# Designing a minibinder against a Pseudomonas RodZ domain

The surface this binder covers is a patch of strands and neighboring loops on a RodZ domain-containing protein from Pseudomonas. An exposed tryptophan and other nonpolar groups lie among acidic and basic side chains, and the 63-residue minibinder lays two helices across them. All structures and binding outcomes here are computed predictions, with no affinity measurements behind them.

Target sequence: ARTGARPPGGSDHPPRAGRRRPRGAGAERLDGEGQGVVKVQFVADCWTQVTDANGKVLVSALKRKGDSLELAGKAPLELRLGFARGAQVSYNGQPVDVTPFVRGETARLKVGQ

Starting binder sequence: SPEEEAADAAKAAFPNILLAKKKGVSDKTIESFKKRLERLLKAKAGSESFESLIKDVKRAIAQ

Folding the sequences together gives this model.
Amino acid sequence: ARTGARPPGGSDHPPRAGRRRPRGAGAERLDGEGQGVVKVQFVADCWTQVTDANGKVLVSALKRKGDSLELAGKAPLELRLGFARGAQVSYNGQPVDVTPFVRGETARLKVGQ
Amino acid sequence: SPEEEAADAAKAAFPNILLAKKKGVSDKTIESFKKRLERLLKAKAGSESFESLIKDVKRAIAQ
């Protein structure tokens, strides 16, 4: 049986999306394990804070309707949304349903766990 | 600690601004509160503090 022999090869295989490892240009790059990209599109004004896994605040700002943000950081990334319904969140290109994390008008959630 | 909780409340002042809007505080006053919050977050507030902003928003709600 081929148990622990599976080469990680830096997590090299299977189809594409499962690994988060693009094979494109072949340029050397940090695999991005532990790194993730948060994107938020704002359809209403919303205070937004994003904190990386080390506790570093990457952004804390009042975002306005029509704004967007995109940032990368060490996962898991914590999002605090002052108006959850005003923010459309994705992580590494995948939409994130924030509804389970809503309390009142706000949401607090981690992505990339 | 109470200081940490106060700081968190100051940084999360926006929910209170939303409540003020729901309670009928005028759009002009709401925008003024939002601009104060924006300045505080950008570290441009001179004499202004998150605590003062939250107190003013709560006062407006109570009217």

Each variant is made from the baseline, the best design so far, and compared with it. Mutations are always in the binder.

## 1. F14->M/E31->K

Binder F14, on helix 1, packs against target D45, C46, W47, L62 and G82. Binder E31, on helix 2, forms a salt bridge with target R64 and lies near the like-charged D45. For predicted binding, the pair is strongly detrimental and is discarded. The variant has no reliable docked position. Lysine may repel R64 while methionine loosens the packing, but this variant cannot separate the two effects.

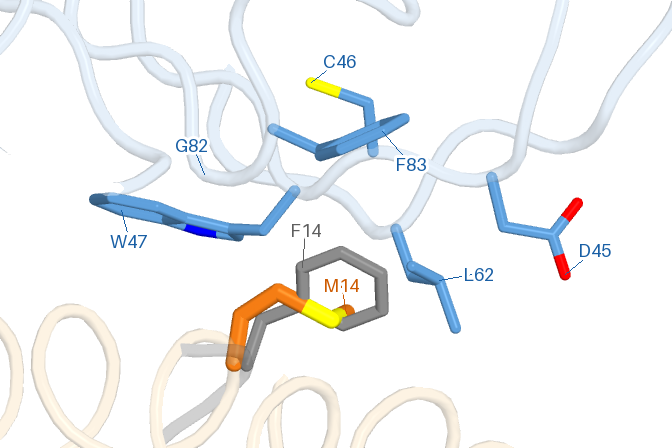
F14->M, overlaid on the baseline pose near target D45, W47 and L62, with the old side chain gray, the new one orange and target residues blue. Each close-up shows one of several predicted models, with close polar atoms joined by dashes; the text follows the consensus of the predictions, so the two can differ.

## 2. L41->I

Binder L41, on helix 2, rests against target W47, S60, A61 and L62. Here the prediction is that binding goes down, so leucine stays. Isoleucine reaches only W47 and A61, and the salt bridge from binder K22 to target E105 disappears. Branching closer to the backbone probably covers this patch less well.

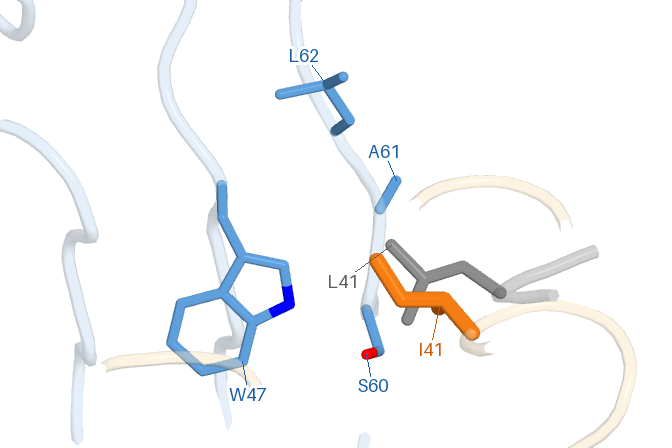
L41->I beside target W47, S60, A61 and L62.

## 3. L41->A

The same leucine, spanning target W47 and S60 through L62, is shortened to alanine. The computed effect on binding is highly unfavorable, and the mutation is dropped. Alanine touches only W47, and binder P15 loses target T106. A methyl group is presumably too small to bury this nonpolar surface.

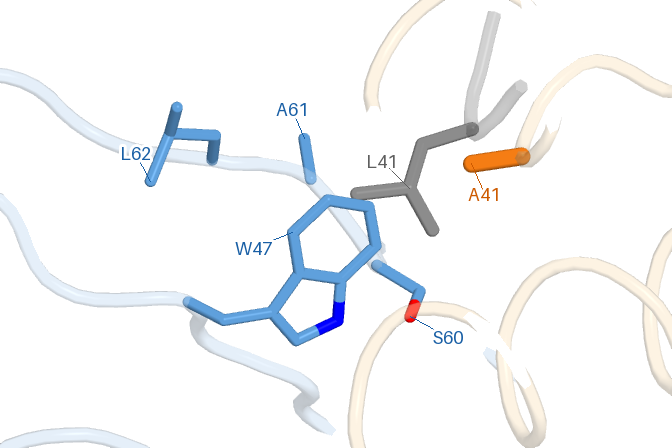
L41->A with target W47, S60, A61 and L62.

## 4. F14->M

Methionine alone now replaces the binder ring that lies against target D45, C46, W47, L62 and G82. For predicted binding, the mutation is neutral, and the baseline keeps F14. Methionine retains only D45 and G82, and binder K22 loses its bridge to target E105. The contacts do not explain this tolerance, though a long, flexible nonpolar chain may partly substitute for the ring. The collapse of variant 1 thus appears to require E31->K, alone or in combination.

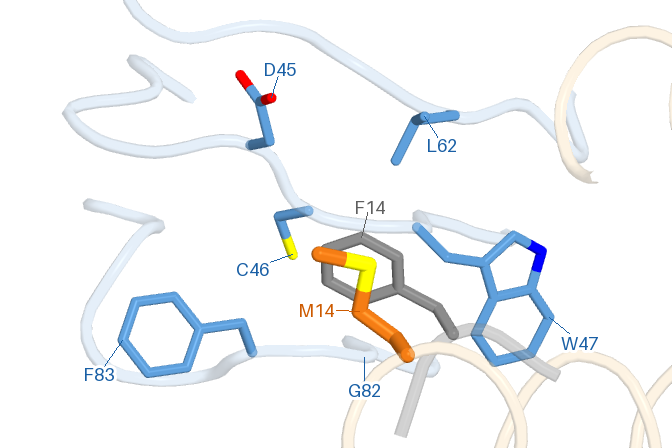
F14->M among target D45, C46, W47, L62 and G82.

## 5. E38->D

Binder E38, on helix 2, packs on target L62 and pairs with R64. Modelled binding is flat, so glutamate remains. Aspartate, one methylene shorter, only grazes L62 and forms no salt bridge. That bridge seems dispensable, perhaps because exposed ion pairs gain little over interacting with water.

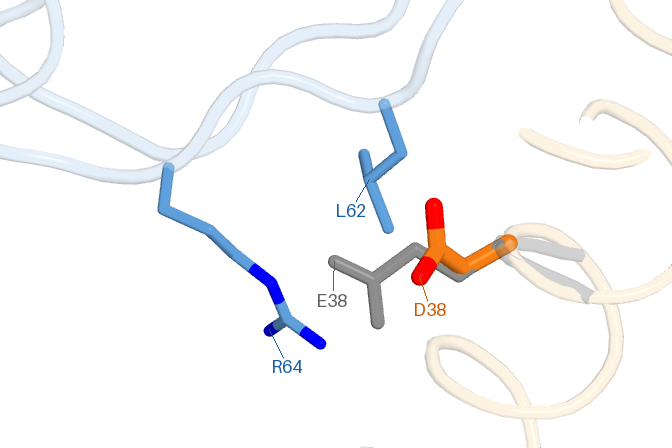
E38->D near target L62 and R64.

## 6. F14->M/L18->M

This variant changes binder F14, beside target W47, and L18, a turn along helix 1 against target F83 and E105. The predicted effect on binding is very unfavorable, and neither mutation is kept. M14 contacts D45 and L62, M18 contacts only F83, and binder K22 loses E105. New contacts from binder E4, K11 and K34 do not compensate. Since F14->M alone is tolerated, the cost probably comes from L18->M or from having two flexible chains side by side.

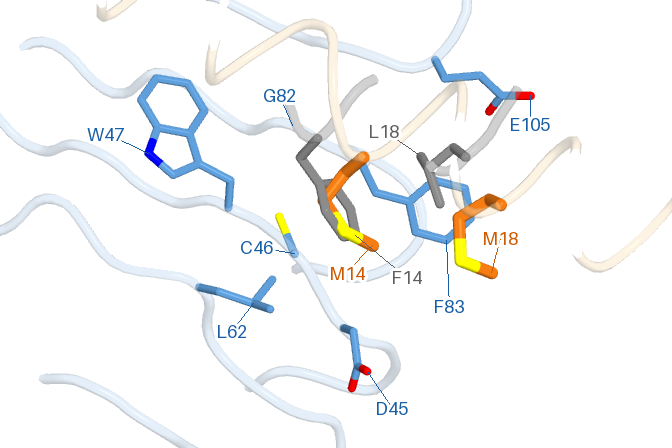
F14->M/L18->M facing target D45, W47, L62, F83 and E105.

## 7. K11->W

Binder K11, on helix 1, just brushes target W47. For binding, tryptophan here is predicted to be severely detrimental, and it is rejected. Yet it packs against target W47, R80, L81, G82 and T106, while binder F14 gains F83. These contacts do not account for the loss. The bulky ring may force the helix to sit less comfortably.

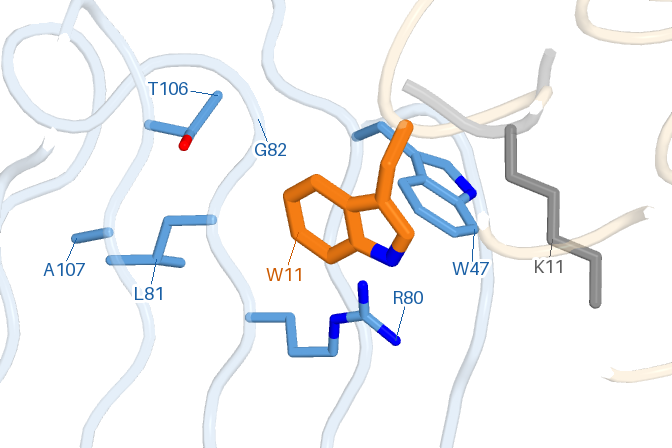
K11->W, with the old binder overlaid on the new pose, near target W47, R80, G82 and T106.

## 8. A10->H

Binder A10, on helix 1, has no steady contact with the target. The prediction for histidine is that binding goes up, and this variant becomes the baseline. H10 lightly touches target W47 and Q49. Its polar ring may suit a border between aromatic and polar surface, although such faint contacts are only a partial explanation.

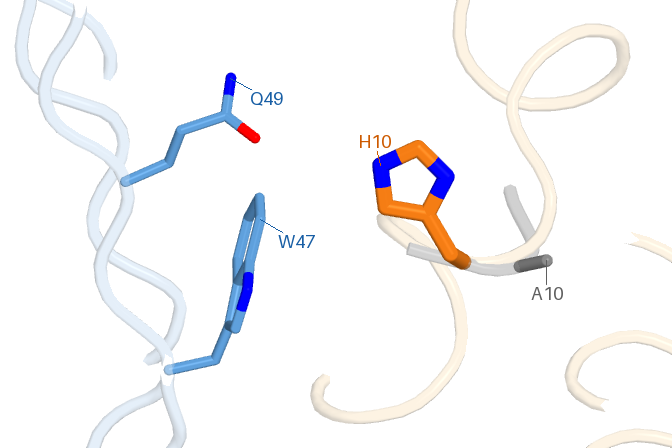
A10->H next to target W47 and Q49.

## 9. D8->N/K11->E

On helix 1, binder D8 has no steady partner, while K11 now packs against target W47 and R80, close to the arginine's positive charge. The computed effect on binding is favorable, and both mutations enter the baseline. E11 keeps the packing and forms a salt bridge with R80, which N8 grazes. Binder H10 packs on W47 and hydrogen bonds to Q49, and L18 gains E105, though E4 loses its bridge to target R108. Turning repulsion into attraction is a plausible cause, but neither mutation is tested alone.

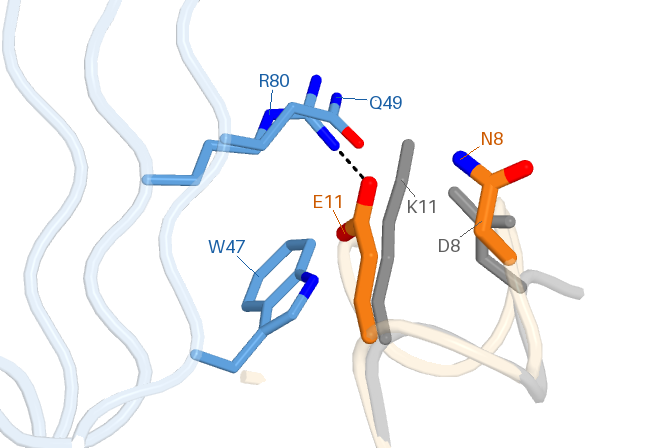
D8->N/K11->E near target W47, Q49 and R80.

## 10. F14->Y

Binder F14 now contacts target D45, C46, W47, L62, G82 and F83. For predicted binding, adding a hydroxyl is strongly detrimental, so phenylalanine stays. Tyrosine hydrogen bonds to the D45 backbone and keeps all that packing except F83. However, binder H10 loses its bond to Q49 and L41 loses L62. The hydroxyl may be costly to bury, or may nudge both helices out of place.

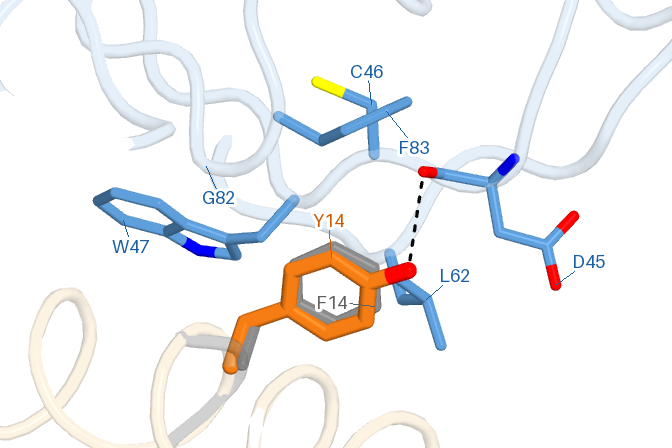
F14->Y among target D45, C46, W47, L62 and F83.

## 11. G46->K

Binder G46 sits in a loop with no lasting target contact. Binding is predicted to be level, and the baseline is unchanged. Lysine likewise finds no partner, probably because this loop is too far from the interface.

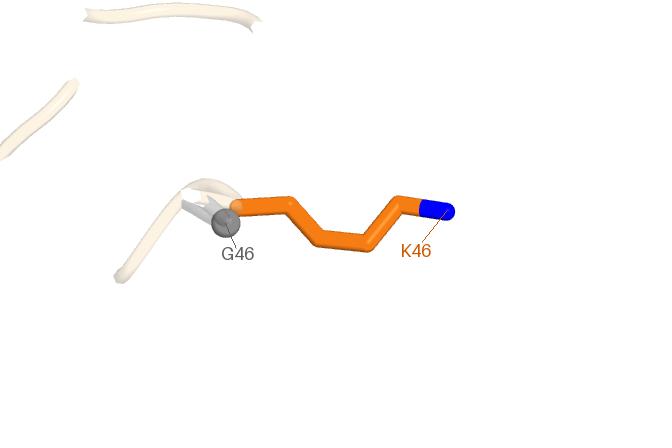
G46->K in a binder loop, with no target residue near enough to draw.

## 12. L37->F

Binder L37, on helix 2, makes no consistent contact with the target. The modelled effect on binding is favorable, and F37 joins the baseline. The ring packs against target W47, apparently bridging a gap that leucine leaves open. Binder E4 gains salt bridges with target R80 and R108, and A7 packs on R80, suggesting that helix 1 also settles differently. The gain comes despite binder H10 losing its bond to Q49 and K34 leaving L62.

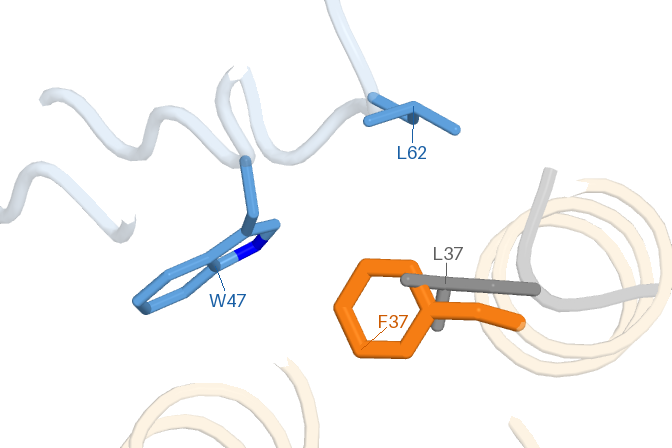
L37->F beside target W47 and L62.

## 13. F37->N

Asparagine replaces the binder ring that now lies on target W47. For predicted binding, this is highly detrimental, and F37 is retained. No convincing complex emerges. A short polar amide probably cannot cover the tryptophan, and it may also destabilize helix 2.

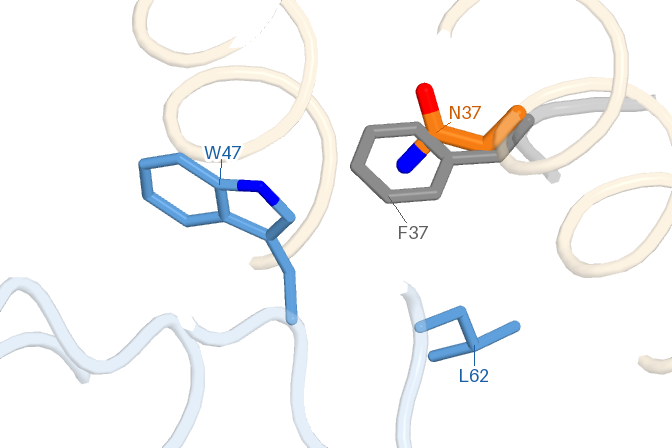
F37->N, overlaid on the baseline pose, near target W47 and L62.

## 14. L41->I

In the current baseline, binder L41 packs against target W47, A61 and L62. This time, computed binding is flat, and leucine stays. Isoleucine only skims W47, S60 and L62. Binder H10 gains a hydrogen bond to S60 and K34 regains L62, while E4 loses R108 and P15 loses T106. The contrast with variant 2 shows the importance of context: F37, a turn away, may now share the work of covering W47.

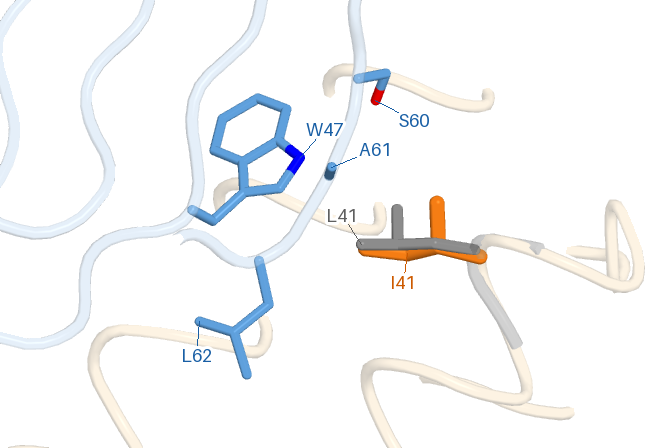
L41->I against target W47, S60, A61 and L62.

## 15. F14->R

Arginine replaces binder F14 in its site among target D45, C46, W47, L62 and G82. The expected effect on binding is very unfavorable, and the mutation is discarded. The model finds no dependable binding position. Even with D45 nearby, this largely nonpolar site seems a poor place to bury a charge.

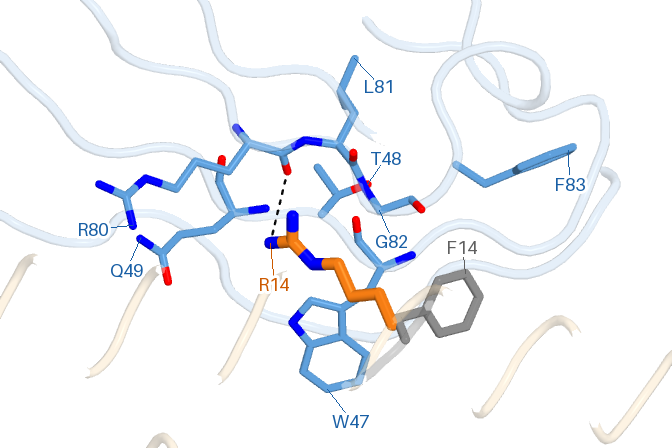
F14->R with target W47, Q49, R80, G82 and F83.

## 16. F14->V

The same binder ring, reaching from target D45 and W47 to L62 and G82, becomes valine. For predicted binding, the mutation is severely detrimental and is not kept. Valine contacts only W47. Binder K34 gains L62, but along helix 1, E11 loses target R108, P15 loses T106 and L18 loses E105. Nonpolar character alone seems insufficient without the length of phenylalanine or methionine.

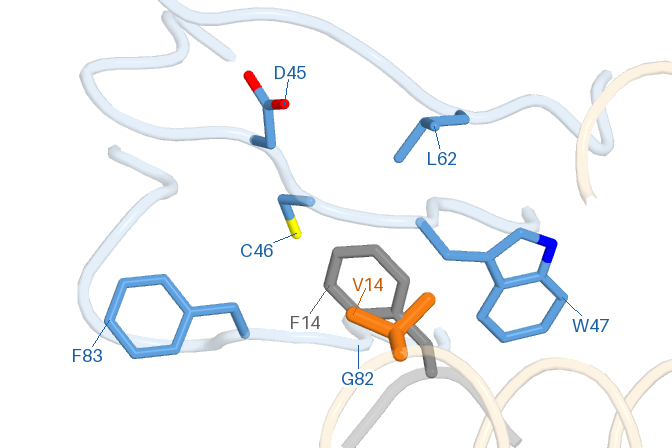
F14->V among target D45, C46, W47, L62 and G82.

## 17. F14->M/E31->R

Binder F14 packs in its site beside target W47, and E31 pairs with target R64 near D45. With both replaced, predicted binding is sharply down, and the baseline stands. As in variant 1, no credible complex forms. A positive charge facing R64 is the likely shared problem, though both variants also carry M14, which is tested alone only in the starting design.

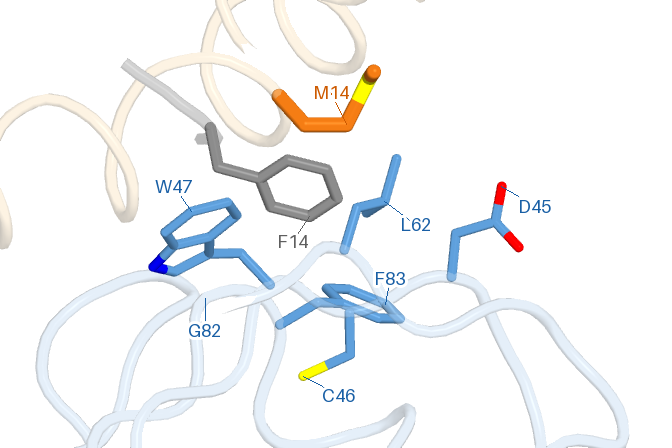
The F14->M mutation of this pair, near target D45, W47, L62 and G82.

## 18. L18->I/E31->Q

Binder L18 packs on target F83 and E105, while E31 bridges to R64. The computed effect on binding is neutral, and neither mutation is adopted. Isoleucine keeps both contacts, whereas glutamine has no steady partner. Losing the attraction to R64 may be offset by relieving the repulsion from D45. Unless the two mutations mask each other, removing this charge appears more tolerable than reversing it.

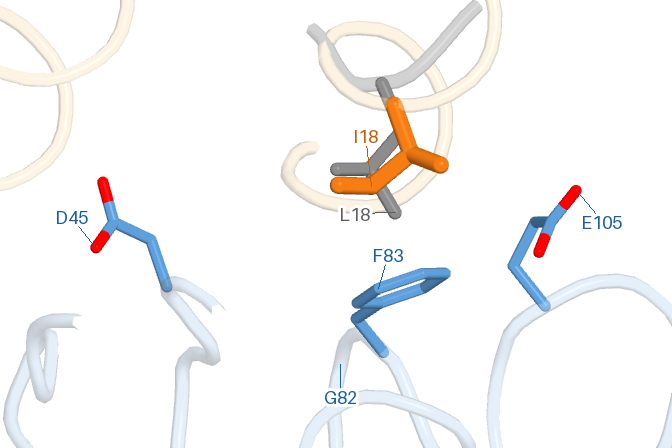
The L18->I mutation of this pair, near target F83 and E105.

## The resulting design and what the target asks of a binder

The best design is variant 12, which carries D8->N/A10->H/K11->E/L37->F. It is predicted to bind far better than the starting design, and its interface is modelled with confidence.

Final binder sequence: SPEEEAANAHEAAFPNILLAKKKGVSDKTIESFKKRFERLLKAKAGSESFESLIKDVKRAIAQ

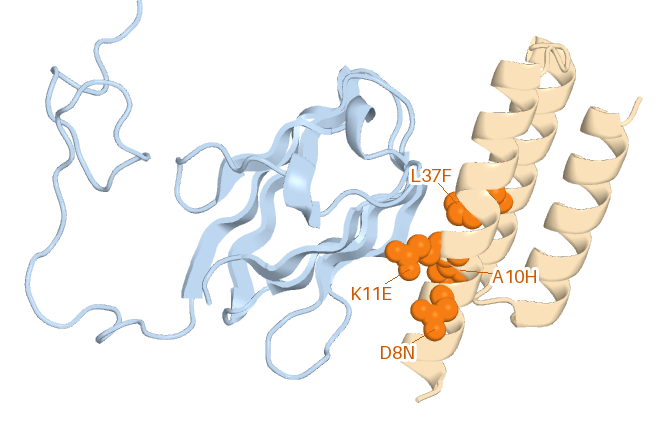
The whole final complex, with the target pale blue, the binder pale orange and the side chains that differ from the start as orange spheres.

The predictions favor surrounding target W47 with well-fitted side chains from both helices. Binder position 14 prefers phenylalanine, with methionine tolerated alone in the starting design. Position 37 favors phenylalanine, position 41 leucine, and position 10 histidine over alanine. Against target F83 and E105, position 18 appears to accept leucine or isoleucine.

Around this core, the predictions favor acidic and polar residues facing target R80 and R108. In the final model, binder E4 and E11 pair with both arginines, and N8 hydrogen bonds to R80. The bridges from binder K22 to target E105 and from E38 to R64 seem individually expendable.

They disfavor a short, charged or hydroxyl-bearing side chain at binder position 14, tryptophan at 11, asparagine at 37 and alanine at 41. Alongside M14, they also disfavor methionine at 18 and a positive charge at 31. Extra contacts alone do not ensure better predicted binding: each side chain must suit its patch without disturbing the rest of the interface.